The target is a universal stress protein from Bacillaceae.

Target sequence: MLRLKSILLASDGSPHASKAAEHVVTLLKGGTEYKLMIVHVIDHEASKRDAWLCMNPGARQREREEKLKPVCNIFEKAELAYSVNLTKGDPAEEIMLCSQKENVDMIVIGSRGLNAIQELMLGSVCHKVVQKADRPVLVVR

Starting antibody Fv, numbered sequentially along each chain: VH: QVQLVQSGAEVKKPGASVKVSCKAFGYTFTSELLHWVRQAPGQGLEWVGWIQPGIGYTRYAQKFQGRVTMTRDTSISTAYMELSRLRSDDTAVYYCARANFHVDFALDSWGQGTMVTVSS VL: DIQMTQSPSSVSASVGDRVTIACQASQYIGRNLNWYQQRPGKAPQLLIYKASNLQSGVPSRFSGSGSGTDFTLTINSLQPEDFATYYCQQGKKLPWTFGGGTKLEIK

In silico complex, binder last:
């Protein structure tokens, strides 16, 4: 019997990450029981820049909330329990490390991030995760 | 070992506010949900709400909307629940509890409880 | 909100007995049911999650079963330390809701 129990959703706050969250809710609704963890990675270079510029801690917190709000709202609207794991570092590496530490059944990721240039190309984070993950990856366009 | 340590008992008058703290040990505070549950003397368990400690996002049971505020200080791994405009029927033990991802968000670790007594 | 109805409200039993506690949800919750034990003066402790999974460290004399709306907790060969109040809780839909409790007393 196929049982998909735990899902790690990688989110950078892009429209593709929000679409991935919507698909997870819809696709698995009809008889699949699952639990959700959102992983959001604060990019290592952005973290260095923020520290260098001495950004106000309140401003940094608001920026993180705004990036995560669309995905969190999707799950809140569906009244689903979820947890959020904030990490810092290389996005692809941190997503894979989180998936291993939490031993999730599947990673879900949007095909593109905030900086996608062309519709036909995979984003660099998605590409790396698909190539290197040691467990199923669901890519949502 | 996962442990949640709560602040001590409080006696309050009607109309006052109370703020209960819950300090987390033995796990990454910002990666798991924290719930608040209360139990009136001789009664069952009642859900008050939860907080996502990493991002500060909260949900409250409808009966507590407008009177409860849940916050946290991630630098000391501590969550807070503040209940305002207290009434005698708010007299209860208030628990914090971790919803663990690995046991399907079941409440697998509970604080020792904080007795809040509201009396005129 | 999903109402959880627990029965019986109390039960009197002897050491060595088998005890069954029932819990019913007002709507379909799949297997999203947890059981907690609360000893007098103590915080609740998780016994069973997702209807039938035994939490680490819980004795095998405890078992859970059911899905949908009807669930049971069974204690085989009751021990002195099992005298406590037992609560079911649904984890399908917020707000989380608990059964009214079943107090297990020594006969």
């Amino acid at each position: 019997m196929l049982r998909l129990k735990s899902i790690l959703l990688a989110s950078d706050g892009s429209p593709h990450a929000s679409k991935a969250a919507e698909h997870v809710v819809t696709l698995l609704k009809g008889g699949t029981e699952y639990k959700l963890m959102i992983v959001h990675v604060i990019d290592h270079e952005a973290s260095k820049r923020d520290a260098w510029l001495c950004m106000n801690p309140g401003a940094r917190q608001r920026e993180r909330e705004e990036k995560l709000k669309p995905v969190c709202n999707i799950f809140e609207k569906a009244e689903l329990a979820y947890s959020v794991n904030l990490t810092k570092g290389d996005p692809a590496e941190e997503i894979m490390l989180c998936s291993q530490k939490e031993n999730v059944d599947m990673i879900v990721i949007g095909s593109r991030g905030l900086n996608a240039i062309q519709e036909l190309m995979l984003g660099s984070v998605c590409h790396k995760v698909v190539q290197k993950a040691d467990r199923p990856v669901l890519v949502v366009r | 070992q996962v442990q949640l340590v709560q602040s001590g008992a409080e006696v309050k008058k009607p109309g006052a506010s109370v703020k209960v703290s819950c300090k987390a040990f033995g796990y990454t505070f910002t990666s798991e949900l924290l719930h608040w549950v209360r139990q009136a003397p001789g009664q069952g368990l009642e859900w008050v709400g939860w907080i996502q400690p990493g991002i500060g996002y909260t949900r409250y049971a409808q009966k507590f909307q407008g009177r409860v505020t849940m916050t946290r200080d991630t630098s000391i791994s501590t969550a807070y629940m503040e209940l305002s405009r207290l009434r005698s029927d708010d007299t209860a033990v208030y628990y914090c509890a971790r919803a663990n991802f690995h046991v399907d968000f079941a409440l697998d670790s509970w604080g020792q409880g904080t007795m809040v007594t509201v009396s005129s | 909100d999903i109402q959880m109805t627990q029965s019986p409200s109390s039960v009197s039993a002897s050491v060595g007995d088998r005890v069954t506690i029932a819990c019913q949800a007002s709507q379909y919750i799949g297997r999203n049911l947890n059981w907690y034990q609360q000893r007098p003066g103590k915080a609740p402790q998780l016994l069973i999650y997702k209807a039938s999974n035994l939490q680490s460290g819980v004795p095998s004399r405890f078992s859970g079963s059911g899905s949908g709306t009807d669930f049971t907790l069974t204690i085989n060969s009751l021990q002195p330390e099992d005298f406590a109040t037992y609560y079911c809780q649904q984890g399908k839909k917020l707000p989380w809701t608990f059964g009214g409790g079943t107090k297990l007393e020594i006969k």

All structures and binding outcomes here are computed predictions, and none has been tested experimentally.

Round 1 makes the mutation light L94H in CDR-L3, which is predicted to strengthen binding. The leucine only grazes target E79, in a loop, whereas the histidine hydrogen-bonds to it through both side chain and backbone. Giving the carboxylate a polar partner plausibly accounts for the gain. This variant becomes the working design.

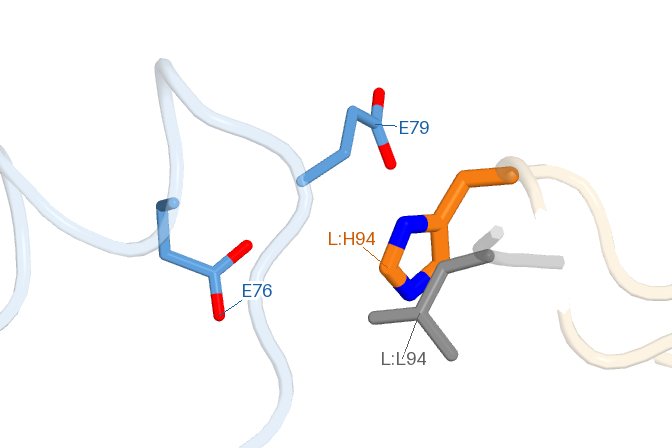
Light L94H near target E76 and E79, with the old side chain in gray, the new one in orange and target residues in blue. Each close-up shows one of several predicted models, with close polar atoms joined by dashes; the text counts only contacts that most of the models share.

Round 2 pairs heavy Q52L with heavy G54R in CDR-H2, and the result is computed to be strongly unfavorable. Beforehand, heavy Q52 rests against target V84 and the backbone of heavy G54 hydrogen-bonds to target Q61. The variant cannot be placed reliably on the target, so its contacts are unknown. A long, charged arginine may fit poorly here, but either mutation could be responsible. Neither is kept.

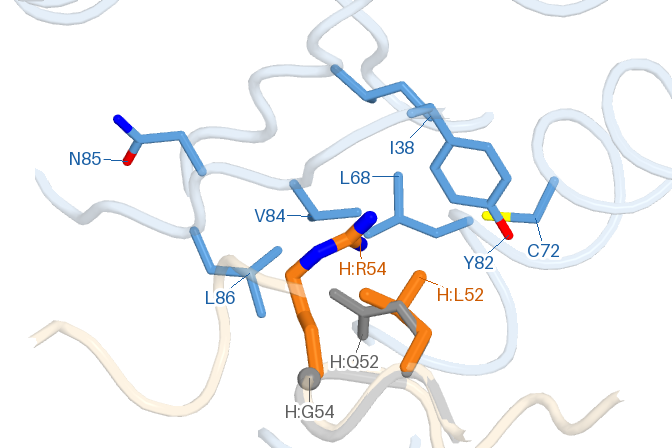
Heavy Q52L and G54R laid onto the earlier design's pose, near target L68, Y82, V84 and L86.

In round 3, heavy F101L and heavy F105N in CDR-H3 are expected to reduce affinity sharply. Heavy F101 lies across target strand residues K35, L36, M37 and S83, while heavy F105 covers target K35, A81, Y82 and S83. No dependable bound structure emerges for the variant. A smaller leucine and a polar asparagine probably cannot replace the broad surface of the rings, and the working design keeps both phenylalanines.

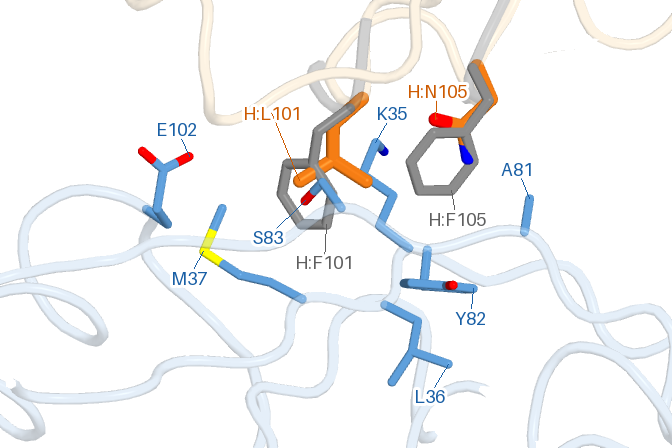
Heavy F101L and F105N with target K35, L36, M37, A81, Y82 and S83.

Round 4 combines heavy E32G in CDR-H1 with light K92H in CDR-L3 and is predicted to weaken binding. Both before and after, heavy position 32 only brushes target S83, as light position 92 does target E79, so direct contacts explain little. Elsewhere, light H94 loses its backbone hydrogen bond to target E79, although heavy S31 and Q52 gain hydrogen bonds. The pair is dropped.

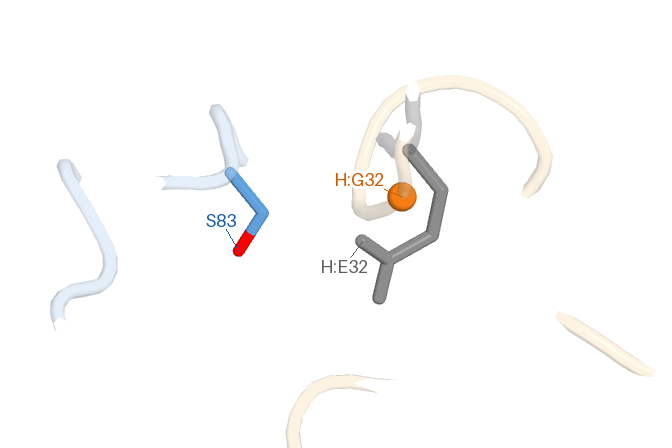
Heavy E32G beside target S83.

Round 5 introduces heavy Y57S in CDR-H2 along with the reversion light H94L, and is expected to enhance affinity greatly. The tyrosine leans on target helix residues C72 and E76 and hydrogen-bonds to target N73; the serine hydrogen-bonds to E76 instead. Heavy L33 and W50 now meet target A81, and heavy E32 hydrogen-bonds to target S83, though heavy R59 loses its salt bridge to target E76. The restored light L94 retains the backbone bond to target E79.

This becomes the working design. It differs from the start only by heavy Y57S, so that mutation accounts for its advantage over the start, perhaps because a small side chain lets neighboring residues settle against the target.

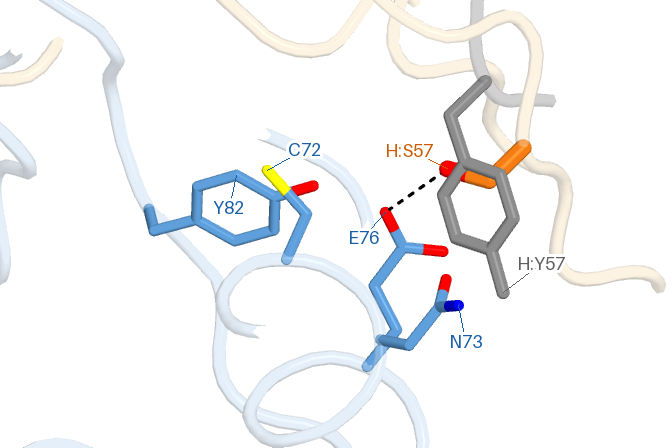
Heavy Y57S with target C72, N73, E76 and Y82.

Round 6 brings heavy G54L and heavy D104Y, a combination computed to be favorable. The leucine trades glycine's backbone hydrogen bond with target Q61 for nonpolar contact with target L86. In CDR-H3, the aspartate touches only target K35, while the tyrosine extends along E33, Y34 and K35. Light K50 also gains a salt bridge to target E33, and light N32 and K92 reach target T32. Greater buried surface is a likely reason, though neither mutation is tested alone. Both enter the working design.

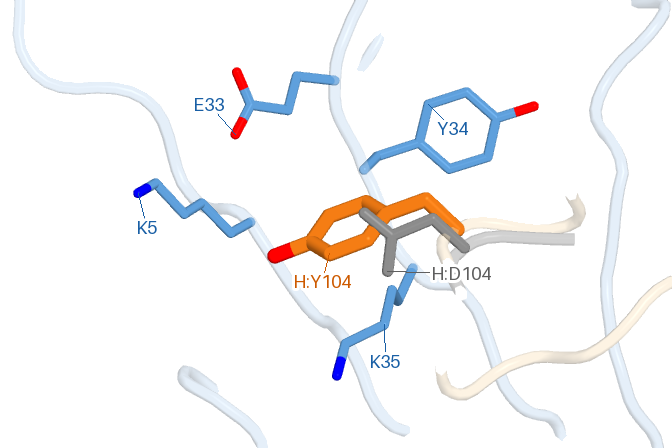
Heavy D104Y with target K5, E33, Y34 and K35.

With heavy Y104W and light N32S, round 7 leaves predicted binding about the same. The tryptophan stays against target Y34 and K35 but leaves E33. In CDR-L1, the serine gives up the asparagine's hydrogen bond to the backbone of target T32. New hydrogen bonds from light R31 to target E33 and from light K92 to target G31 may compensate. Neither mutation is carried forward.

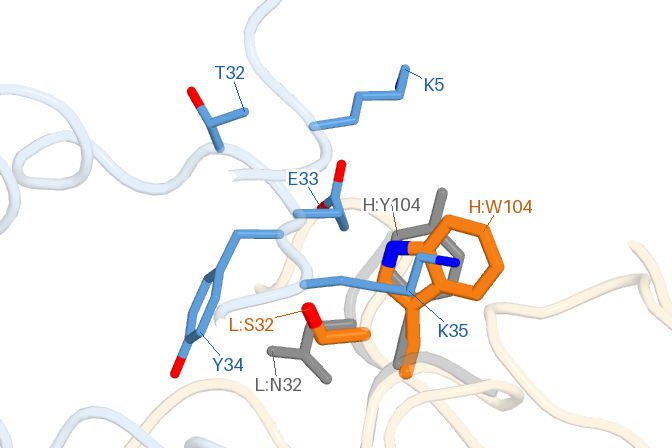
Heavy Y104W and light N32S near target T32, E33, Y34 and K35.

Round 8 tries heavy Q52M with light G30L, and little change in affinity is expected. The methionine keeps the glutamine's contact with target Y82 and adds V84, while the leucine sits against target T32, which the glycine hardly reaches. Possibly offsetting this, light Y28 leaves target T32 and light K50 loses its salt bridge to target E33. The working design stands.

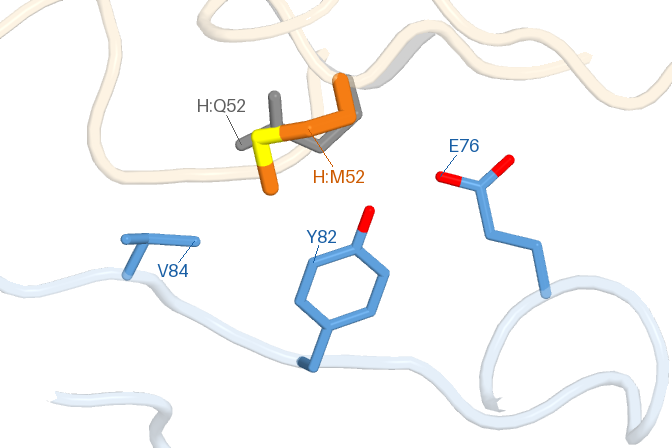
Heavy Q52M with target E76, Y82 and V84.

Round 9, heavy E32D plus heavy F105I, is predicted to weaken binding severely. The shorter aspartate no longer hydrogen-bonds to target S83. The phenylalanine spans target Y34, K35, L36, A81 and Y82, but the isoleucine reaches only A81, and light Y28 and N32 lose their hold on target T32. Together with round 3, this suggests that heavy position 105 needs its ring to bridge these stretches of the target, although neither round isolates it. Both mutations are discarded.

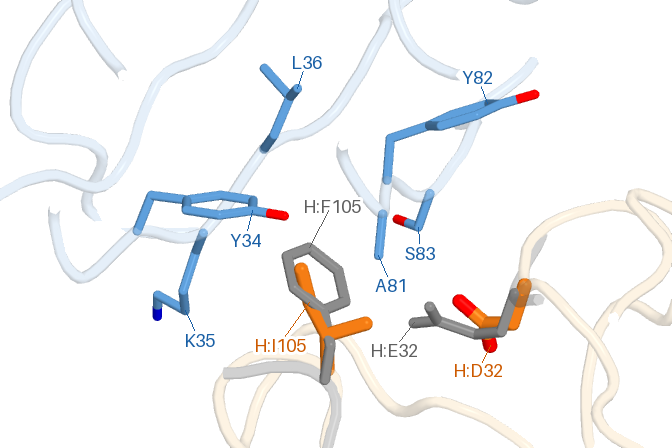
Heavy F105I and E32D with target Y34, K35, L36, A81, Y82 and S83.

In round 10, heavy S57N alone is computed to be roughly neutral. The asparagine preserves the hydrogen bond to target E76 and adds another to N73, while heavy L54 slips off target L86 and light Y28 off target T32. Either compact polar residue seems to suit this helix surface. Serine stays in the working design.

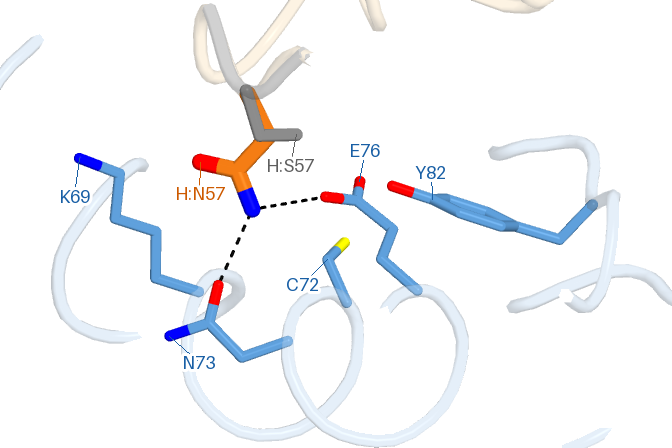
Heavy S57N near target K69, C72, N73 and E76.

Round 11 makes heavy F101Y and heavy H102D, with no clear effect on expected affinity. The tyrosine keeps the ring's contacts with target K35, L36, M37, S83 and E102 and adds a hydrogen bond to target S6. The aspartate replaces the histidine's hydrogen bond to target E102 with a close approach of negative charges. A gain and a penalty may cancel, or both may be small. The pair is not adopted.

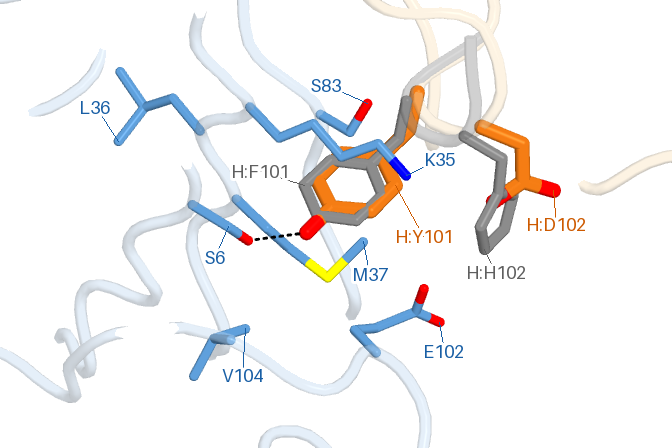
Heavy F101Y and H102D with target S6, K35, M37, S83 and E102.

Heavy Y104F, in round 12, is predicted neither to strengthen nor to weaken binding appreciably. The phenylalanine still lies against target Y34 and K35 and exchanges E33 for L4, while the salt bridge from light K50 to target E33 disappears. The hydroxyl thus looks dispensable, consistent with the tolerance of tryptophan in round 7. The working design retains tyrosine.

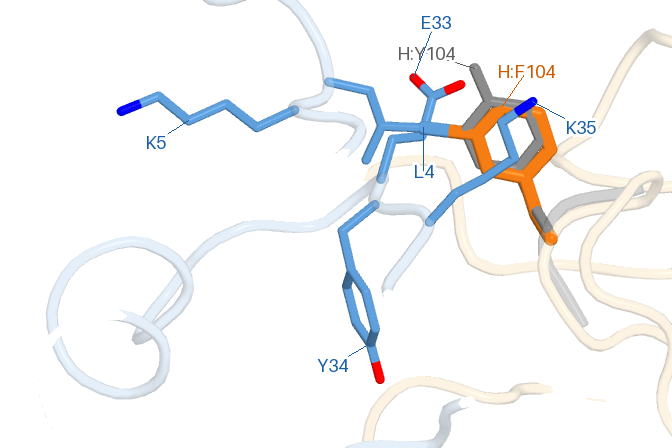
Heavy Y104F near target L4, E33, Y34 and K35.

Round 13 tests heavy W50Y in CDR-H2, and computed binding is essentially unchanged. The tryptophan contacts target A81, whereas the tyrosine merely skims target E76. Nearby, heavy L54 shifts from target L86 to V84, heavy I55 leaves target E65, and heavy R59 settles against target E79. The tryptophan's contact appears replaceable, but the mutation is not kept.

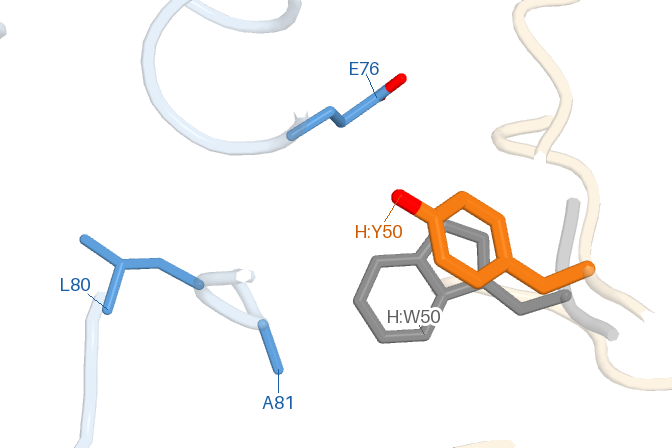
Heavy W50Y with target E76, L80 and A81.

Round 14 joins heavy L54F to light K50N in CDR-L2, and affinity is expected to stay about level. The phenylalanine keeps the leucine's contact with target L86 and also reaches R64 and L68. The asparagine gives up the lysine's salt bridge to target E33 but removes a positive charge from beside target K5. These effects may balance, and the working design is unchanged.

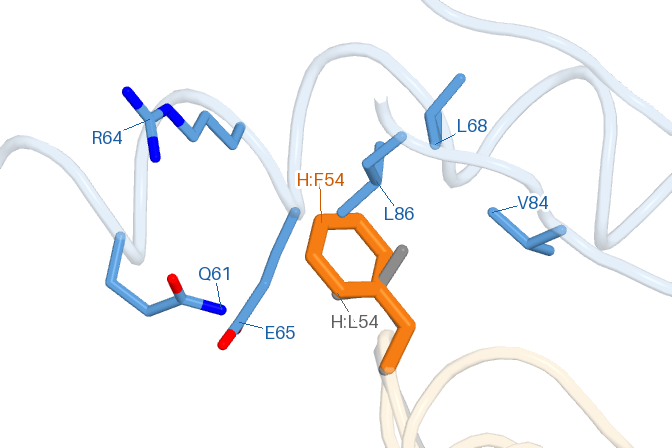
Heavy L54F near target R64, L68, V84 and L86.

The best design overall is the one from round 6, which carries heavy G54L, Y57S and D104Y. Its interface is modelled with confidence, and it is predicted to bind much more strongly than the start.

Its sequence: VH: QVQLVQSGAEVKKPGASVKVSCKAFGYTFTSELLHWVRQAPGQGLEWVGWIQPLIGSTRYAQKFQGRVTMTRDTSISTAYMELSRLRSDDTAVYYCARANFHVYFALDSWGQGTMVTVSS VL: DIQMTQSPSSVSASVGDRVTIACQASQYIGRNLNWYQQRPGKAPQLLIYKASNLQSGVPSRFSGSGSGTDFTLTINSLQPEDFATYYCQQGKKLPWTFGGGTKLEIK

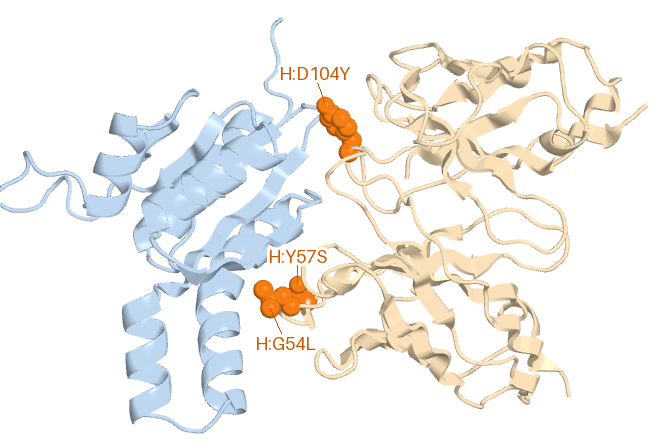
The whole final complex, with the target in pale blue, the binder in pale orange and side chains that differ from the start as orange spheres.

Against this target, the predictions favor an aromatic CDR-H3 spread over target E33 to M37 and A81 to S83. Heavy 105 is best left as phenylalanine, heavy 101 accepts phenylalanine or tyrosine, and heavy 104 accepts tyrosine, phenylalanine or tryptophan. Facing target E76, they favor a compact hydrogen-bonding residue at heavy 57, serine or asparagine, over tyrosine. Leucine or phenylalanine at heavy 54 suits the nonpolar surface at target L86, and glutamate at heavy 32 can reach target S83. The light-chain contacts around target T32 and E33 appear more forgiving.

The changes to avoid, each predicted to be unfavorable only as part of a pair, are removing the ring at heavy 101 or 105, shortening heavy E32, and combining arginine at heavy 54 with leucine at heavy 52.